Substitutions in a minibinder against RNA pyrophosphohydrolase

Our target is RNA pyrophosphohydrolase, with this sequence: MNDYRRTCLAIVRKKGEFLMFLKKKGLGEGYYNFPGGKVEKGEKPCECAVRELKEETCLNGEELEKVGEITYRLDDGEISQMSIYEIKKYNGELCESDEGRPLWVKEIPLDKMWEDDKVWIPMVMSGKKVKCEFLFSSDWKQYHGGECKEASF

Our starting minibinder is: QQLPIEERKKDVIRRAREELQEAEAAGDKPRAERAARALLEILRAVQEGNVDKAYEVLEEVLRQ

In silico complex, binder last:
Amino acid sequence: MNDYRRTCLAIVRKKGEFLMFLKKKGLGEGYYNFPGGKVEKGEKPCECAVRELKEETCLNGEELEKVGEITYRLDDGEISQMSIYEIKKYNGELCESDEGRPLWVKEIPLDKMWEDDKVWIPMVMSGKKVKCEFLFSSDWKQYHGGECKEASF
Amino acid sequence: QQLPIEERKKDVIRRAREELQEAEAAGDKPRAERAARALLEILRAVQEGNVDKAYEVLEEVLRQ
């Protein structure tokens, strides 16, 4: 197994709404994302999803289901793998930080997100689990396409 | 090939990336789509250590 960058995402739903994180500072400022981040050394991707959810939104994730796995290939040969979890149960109340603001949205704002999100998010929201592979330029500025396949985990 | 394996990996990726860039600069969408798919296959092959396969994919896309 190659040792490449790993990330996690946490999807939380509530009464037809989705929990998103609006970044206030740094790279990605003004963009909407699901809570998530880099998997730390010695951490499983599912643990990453719980930790990042807590850090970014103050919610405590209690029951998770893996719904996606995305391999990002960069045109310089670098690889990043993202594991996507739906949080089936959680507790706590949302909090805001200097890093960003969590908020509930009725519609996922795909026009303010990365191009690959337009491919995999509708599939996951329809109840599918996916494995995807996408190609980006090494600076992430150009999306060169890819595909998702329905999968099980 | 005469190059060491690590240099061959870099060479095949670079040449595939250059083909994609050239197709995009020319506005040739079908060529760009073929080049992007080829680059994806090449990157998979390199990750698996199969540099010969990566070159086969490169040569095929350049023929078209």

Every structure and binding outcome here comes from computation, and none from experiment.

We begin with p.Ile13Phe, in the binder's first helix, where isoleucine just grazes the target's Asp75, Asp76 and Gly77. Carrying this substitution, the binder is predicted to bind less well than its parent, the best design so far. No reliable bound arrangement emerges, so the cause is unclear.

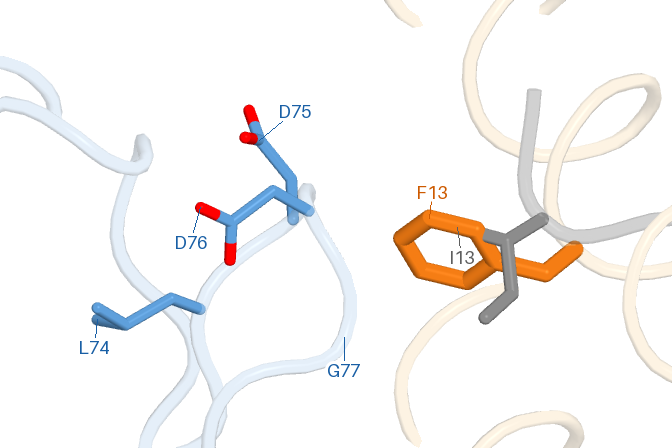
The binder's p.Ile13Phe near target Asp75, Asp76 and Gly77, with the old side chain gray, the new one orange and target residues blue. The close-ups each come from a single predicted structure, whose polar contacts are dashed; the text follows the consensus of the predictions, so the two can differ.

On the second helix, take p.Ala36Tyr + p.Gln47Tyr. Ala36 brushes target Leu135 and His144, while Gln47 hydrogen-bonds to target Arg73 and rests against Ile79. For predicted binding, the pair is harmful. The mutant cannot be placed with confidence; perhaps the rings are too bulky, or glutamine's hydrogen bond is missed.

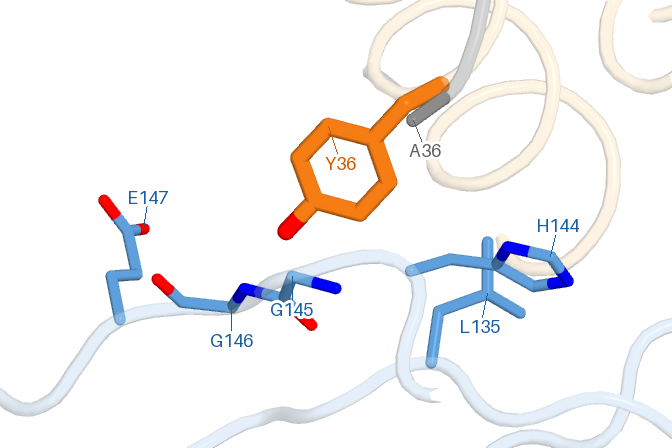
The binder's p.Ala36Tyr near target Leu135 and His144.

Next comes p.Ala36Gln + p.Arg44Trp, changing that same alanine and an arginine that lies against target Arg73 and forms a salt bridge with Glu133. Relative to the parent, this weakens the modelled association. The docking is uncertain, but tryptophan cannot supply the bridge's positive charge, which may contribute.

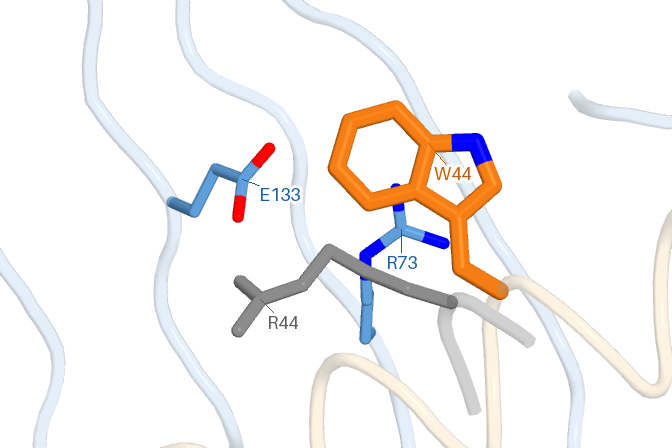
The binder's p.Arg44Trp near target Arg73 and Glu133.

In p.Arg8Glu + p.Ile13Lys, the first helix gives up an arginine with no lasting target contact and the isoleucine beside the target's aspartates. This mutant is impaired in predicted binding and has no dependable placement. Lysine might seem suited to an acidic loop, and the contacts leave the result unexplained.

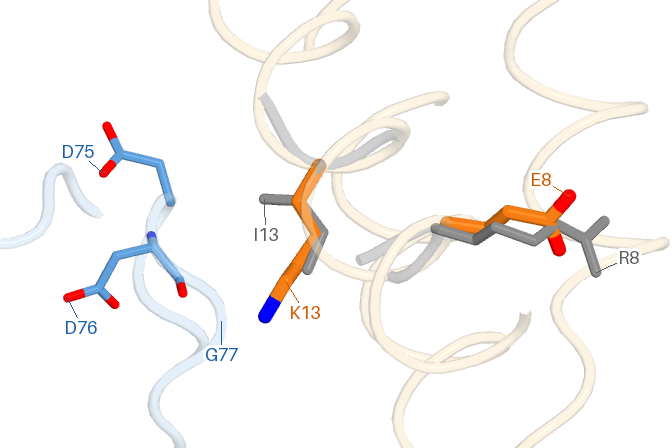
The p.Arg8Glu + p.Ile13Lys mutant laid onto the parent's pose, near target Asp75, Asp76 and Gly77.

Now consider p.Arg17Trp + p.Gln47Ser. Arg17, in the first helix, lies against target Asp75 and hydrogen-bonds to its backbone; Gln47 bonds to target Arg73. For computed binding, the combination is detrimental. No clear complex forms in the model, possibly because both polar contacts are disturbed.

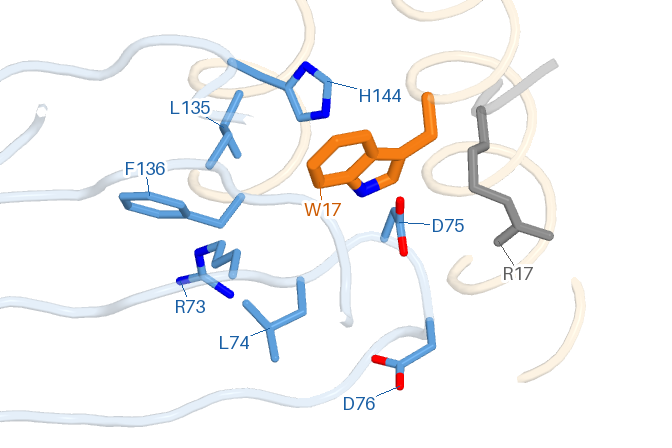
The binder's p.Arg17Trp near target Asp75, Asp76 and Leu135.

With p.Ala36Val + p.Leu40Met, we change the lightly touching alanine and a second-helix leucine that meets target Arg73 and Glu133. Relative to the parent, this strengthens the predicted association. Val36 now presses on target His144, Met40 spreads across target Glu133, Phe134 and Leu135, and binder Glu24 moves its hydrogen bond from His144 to Gln142. Fuller nonpolar packing on the target's strands is plausible, though neither substitution can claim the credit alone. This becomes the parent.

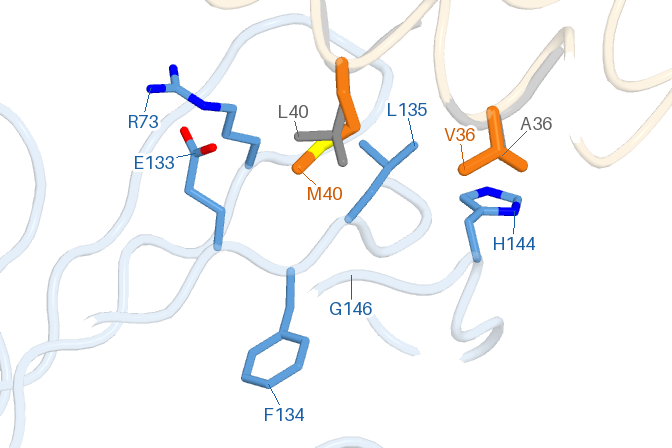
The binder's p.Ala36Val + p.Leu40Met near target Glu133, Phe134, Leu135 and His144.

On this background comes p.Ile13Phe, with isoleucine now resting against target Asp76. Carrying it, the binder is severely impaired in predicted binding. Its position on the target is unresolved, so we have no contacts to explain why.

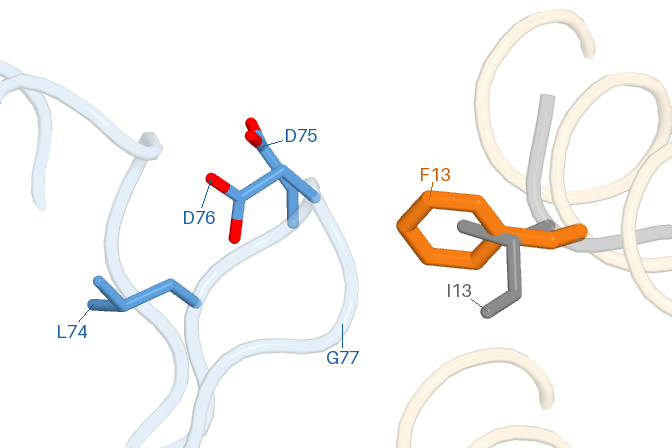
The binder's p.Ile13Phe near target Leu74 through Gly77.

Then p.Arg44Lys replaces an arginine that leans on and forms a salt bridge with target Glu133, close to the likewise positive Arg73. For modelled binding, the substitution is harmful. Lysine keeps the bridge but lies against Arg73 instead of Glu133, suggesting that charge alone cannot replace arginine's broad, flat tip.

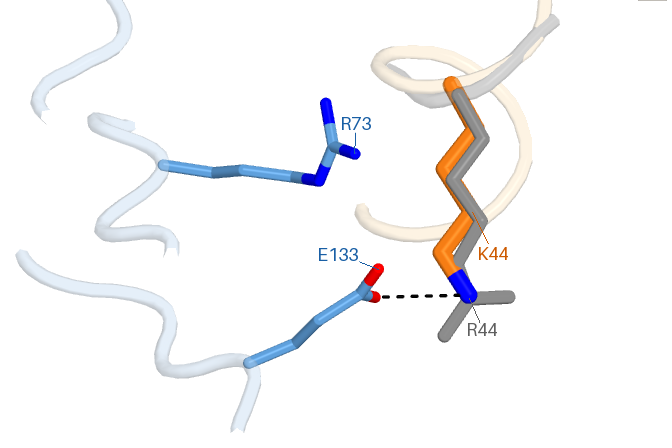
The binder's p.Arg44Lys near target Arg73 and Glu133.

The mutant p.Arg44Asn + p.Gln47Lys changes the partners of target Glu133 and Arg73 together. Relative to the parent, it greatly weakens the computed association and yields no trustworthy pose. Asparagine is short and neutral, and lysine could be repelled by Arg73; either may matter.

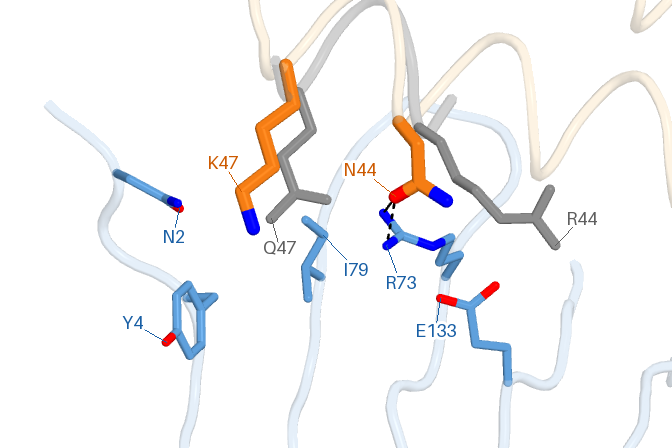
The binder's p.Arg44Asn + p.Gln47Lys near target Arg73, Ile79 and Glu133.

In p.Ile13Phe + p.Glu24Lys, we replace the isoleucine against target Asp76 and the first-helix glutamate bonded to target Gln142. This mutant is predicted to bind worse than the parent. Phe13 covers target Asp76 and Gly77, and Lys24 hydrogen-bonds to target His144, reasonable contacts that do not account for the decline.

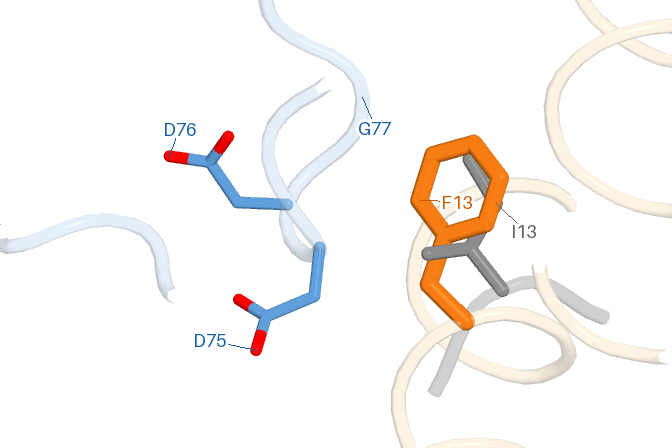
The binder's p.Ile13Phe near target Asp75, Asp76 and Gly77.

Now p.Val36Ala + p.Leu43Ser shortens two second-helix side chains, which touch target His144 and Arg73 respectively. For predicted binding, the pair is beneficial. Ala36 makes only glancing contact, while Ser43 stays against Arg73 and adds a hydrogen bond to it. Elsewhere, binder Ile13 reaches target Gly77, binder Glu24 regains His144, binder Arg44 shifts its packing from Glu133 to Arg73, and binder Arg17 loses its bond to Asp75. A hydroxyl probably suits the charged Arg73 better than leucine does, although the return to alanine may also count. This is our new parent.

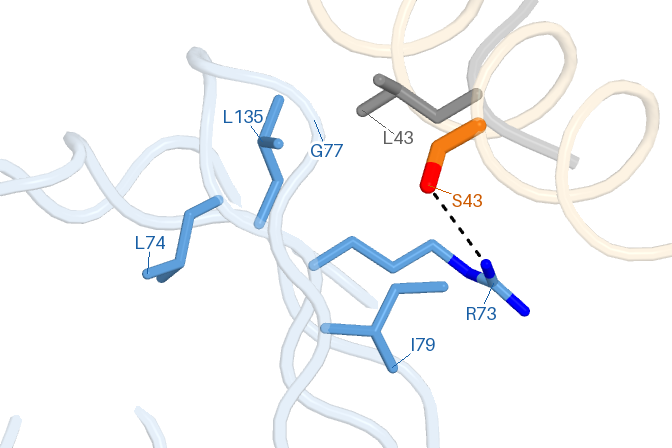
The binder's p.Leu43Ser near target Arg73, Leu74 and Ile79.

With p.Leu20Pro + p.Glu24Asp, we alter two first-helix partners of target His144, the leucine against it and the glutamate hydrogen-bonded to it. Relative to the parent, this sharply weakens the modelled association. Placement is unreliable; proline may distort the helix, and aspartate may lack the reach.

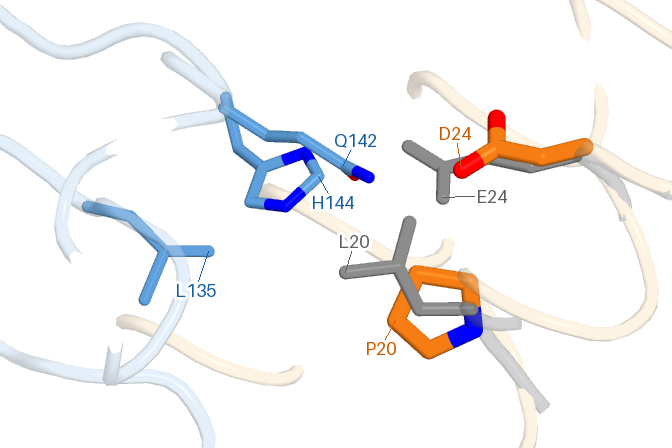
The p.Leu20Pro + p.Glu24Asp mutant laid onto the parent's pose, near target Leu135, Gln142 and His144.

We turn to p.Ile13Phe in this parent, where isoleucine contacts target Asp76 and Gly77. Carrying it, the binder is improved in predicted binding. The ring lies on the same two residues, binder Arg17 recovers its bond to the Asp75 backbone, and binder Glu24 lets go of His144. Glycine leaves its backbone exposed to a flat ring, but the benefit evidently depends on context. Every earlier Phe13 mutant had Leu43, so perhaps the smaller Ser43 lets the binder settle in a way that accommodates phenylalanine. We carry this mutant forward.

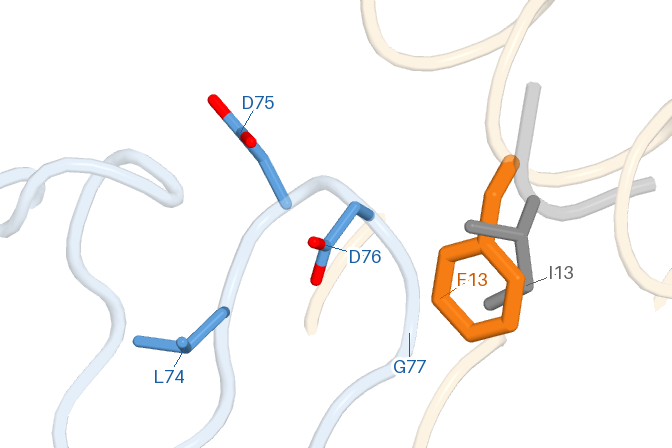
The binder's p.Ile13Phe near target Leu74, Asp75, Asp76 and Gly77.

Next, p.Phe13Glu + p.Arg17Gln replaces that ring and the arginine holding target Asp75. For computed binding, this is very harmful. No convincing complex results, plausibly because adding a negative charge and removing a positive one both sit badly with two target aspartates.

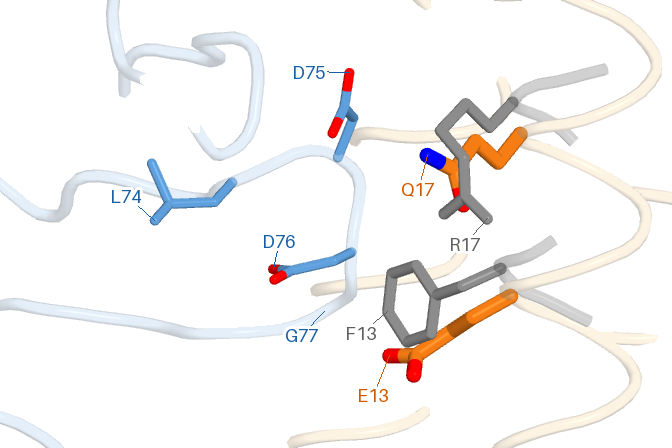
The binder's p.Phe13Glu + p.Arg17Gln near target Asp75, Asp76 and Gly77.

Consider p.Ser43Trp, where serine touches target Arg73 and makes side-chain and backbone hydrogen bonds with it. Relative to the parent, the predicted association is much weaker. The pose is undetermined, but tryptophan lacks the hydroxyl and probably crowds Arg73.

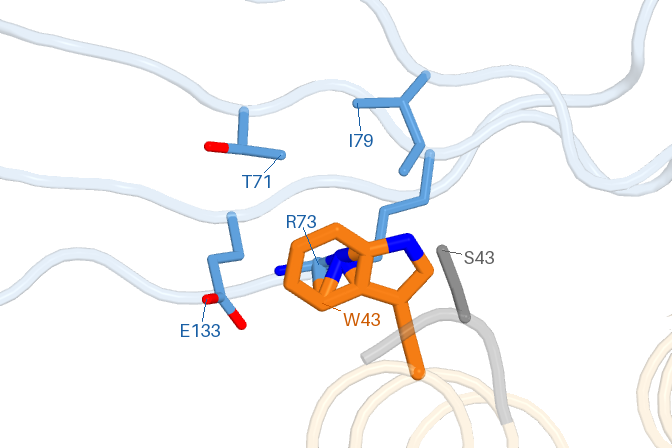
The binder's p.Ser43Trp near target Thr71, Arg73, Ile79 and Glu133.

In p.Leu39Gln, we change a second-helix leucine nestled against target Asp75 and Leu135. This mutant is impaired in modelled binding. Glutamine keeps both neighbours, but its polar amide is presumably a poorer match for the nonpolar Leu135.

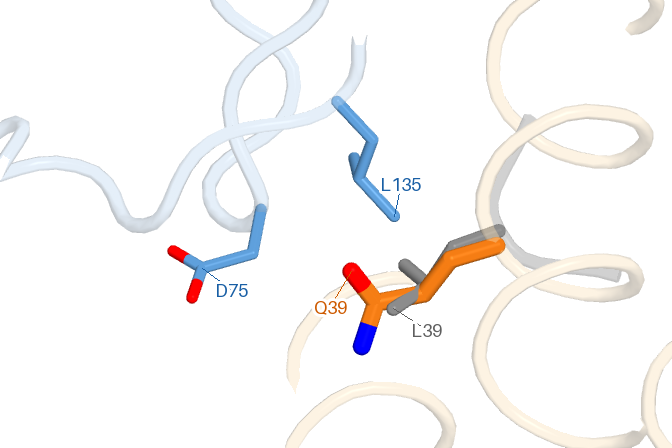
The binder's p.Leu39Gln near target Asp75 and Leu135.

Then p.Arg17Tyr + p.Glu24Leu replaces the arginine bonded to target Asp75 and a glutamate now only skimming target Gln142 and His144. For predicted binding, the pair is highly damaging. Leu24 remains just as peripheral, while Tyr17 touches Asp75 without the hydrogen bond. Losing arginine's bond and charge seems the likelier cause, though it is not tested alone.

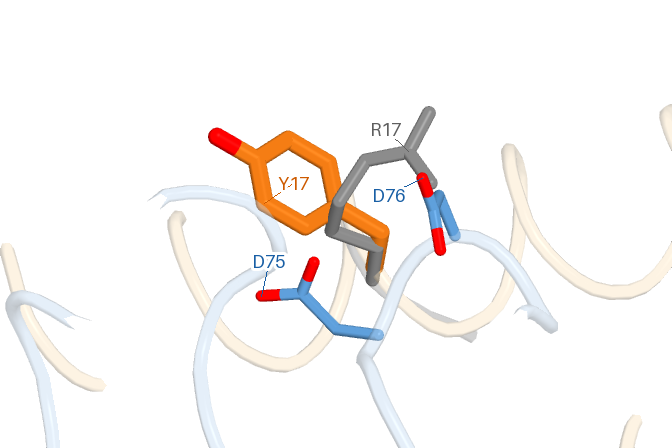
The binder's p.Arg17Tyr near target Asp75 and Asp76.

With p.Phe13Trp + p.Arg17Phe, we change the ring on target Asp76 and Gly77 and the arginine on Asp75. Relative to the parent, this greatly weakens the expected association. The model finds no secure placement; tryptophan may be too large, and phenylalanine's side chain offers neither charge nor hydrogen bond.

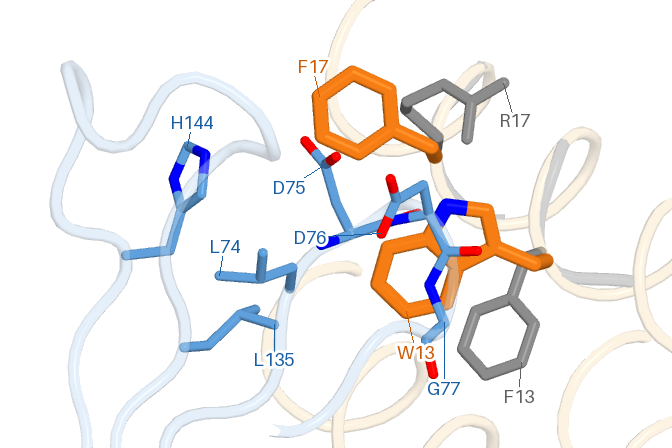
The p.Phe13Trp + p.Arg17Phe mutant laid onto the parent's pose, near target Asp75, Asp76 and Gly77.

The best design overall carries p.Ile13Phe + p.Leu40Met + p.Leu43Ser. It has a confidently modelled interface and is predicted to bind far better than the starting design. Its sequence is: QQLPIEERKKDVFRRAREELQEAEAAGDKPRAERAARALMEISRAVQEGNVDKAYEVLEEVLRQ

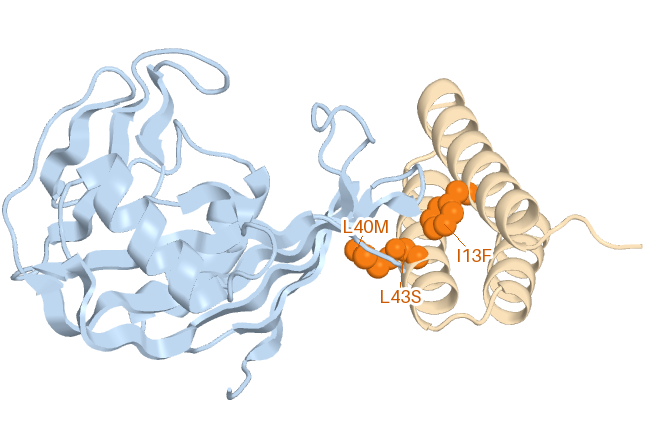
The whole final complex, with the target pale blue, the binder pale orange and side chains that differ from the start as orange spheres.

So what does this target want? Around its acidic loop, the predictions favor binder Arg17 bonded to the Asp75 backbone, and Phe13 over Asp76 and Gly77, though that ring helps only in the background containing Ser43. Along the target's strands, they favor nonpolar binder side chains: Met40 across Glu133, Phe134 and Leu135, Leu39 against Leu135, and Leu20 against His144, with alanine sufficient at position 36. Around target Arg73, they favor a small hydroxyl at binder position 43, a hydrogen-bonding glutamine at 47, and arginine rather than lysine at 44 to bridge to Glu133.

The predictions argue against bulk at binder position 43 and a polar amide at 39. Less directly, since the evidence comes from paired substitutions, they also discourage replacing Arg17, Glu24 or Gln47, and placing a charge at 13, a large side chain at 36 or proline at 20.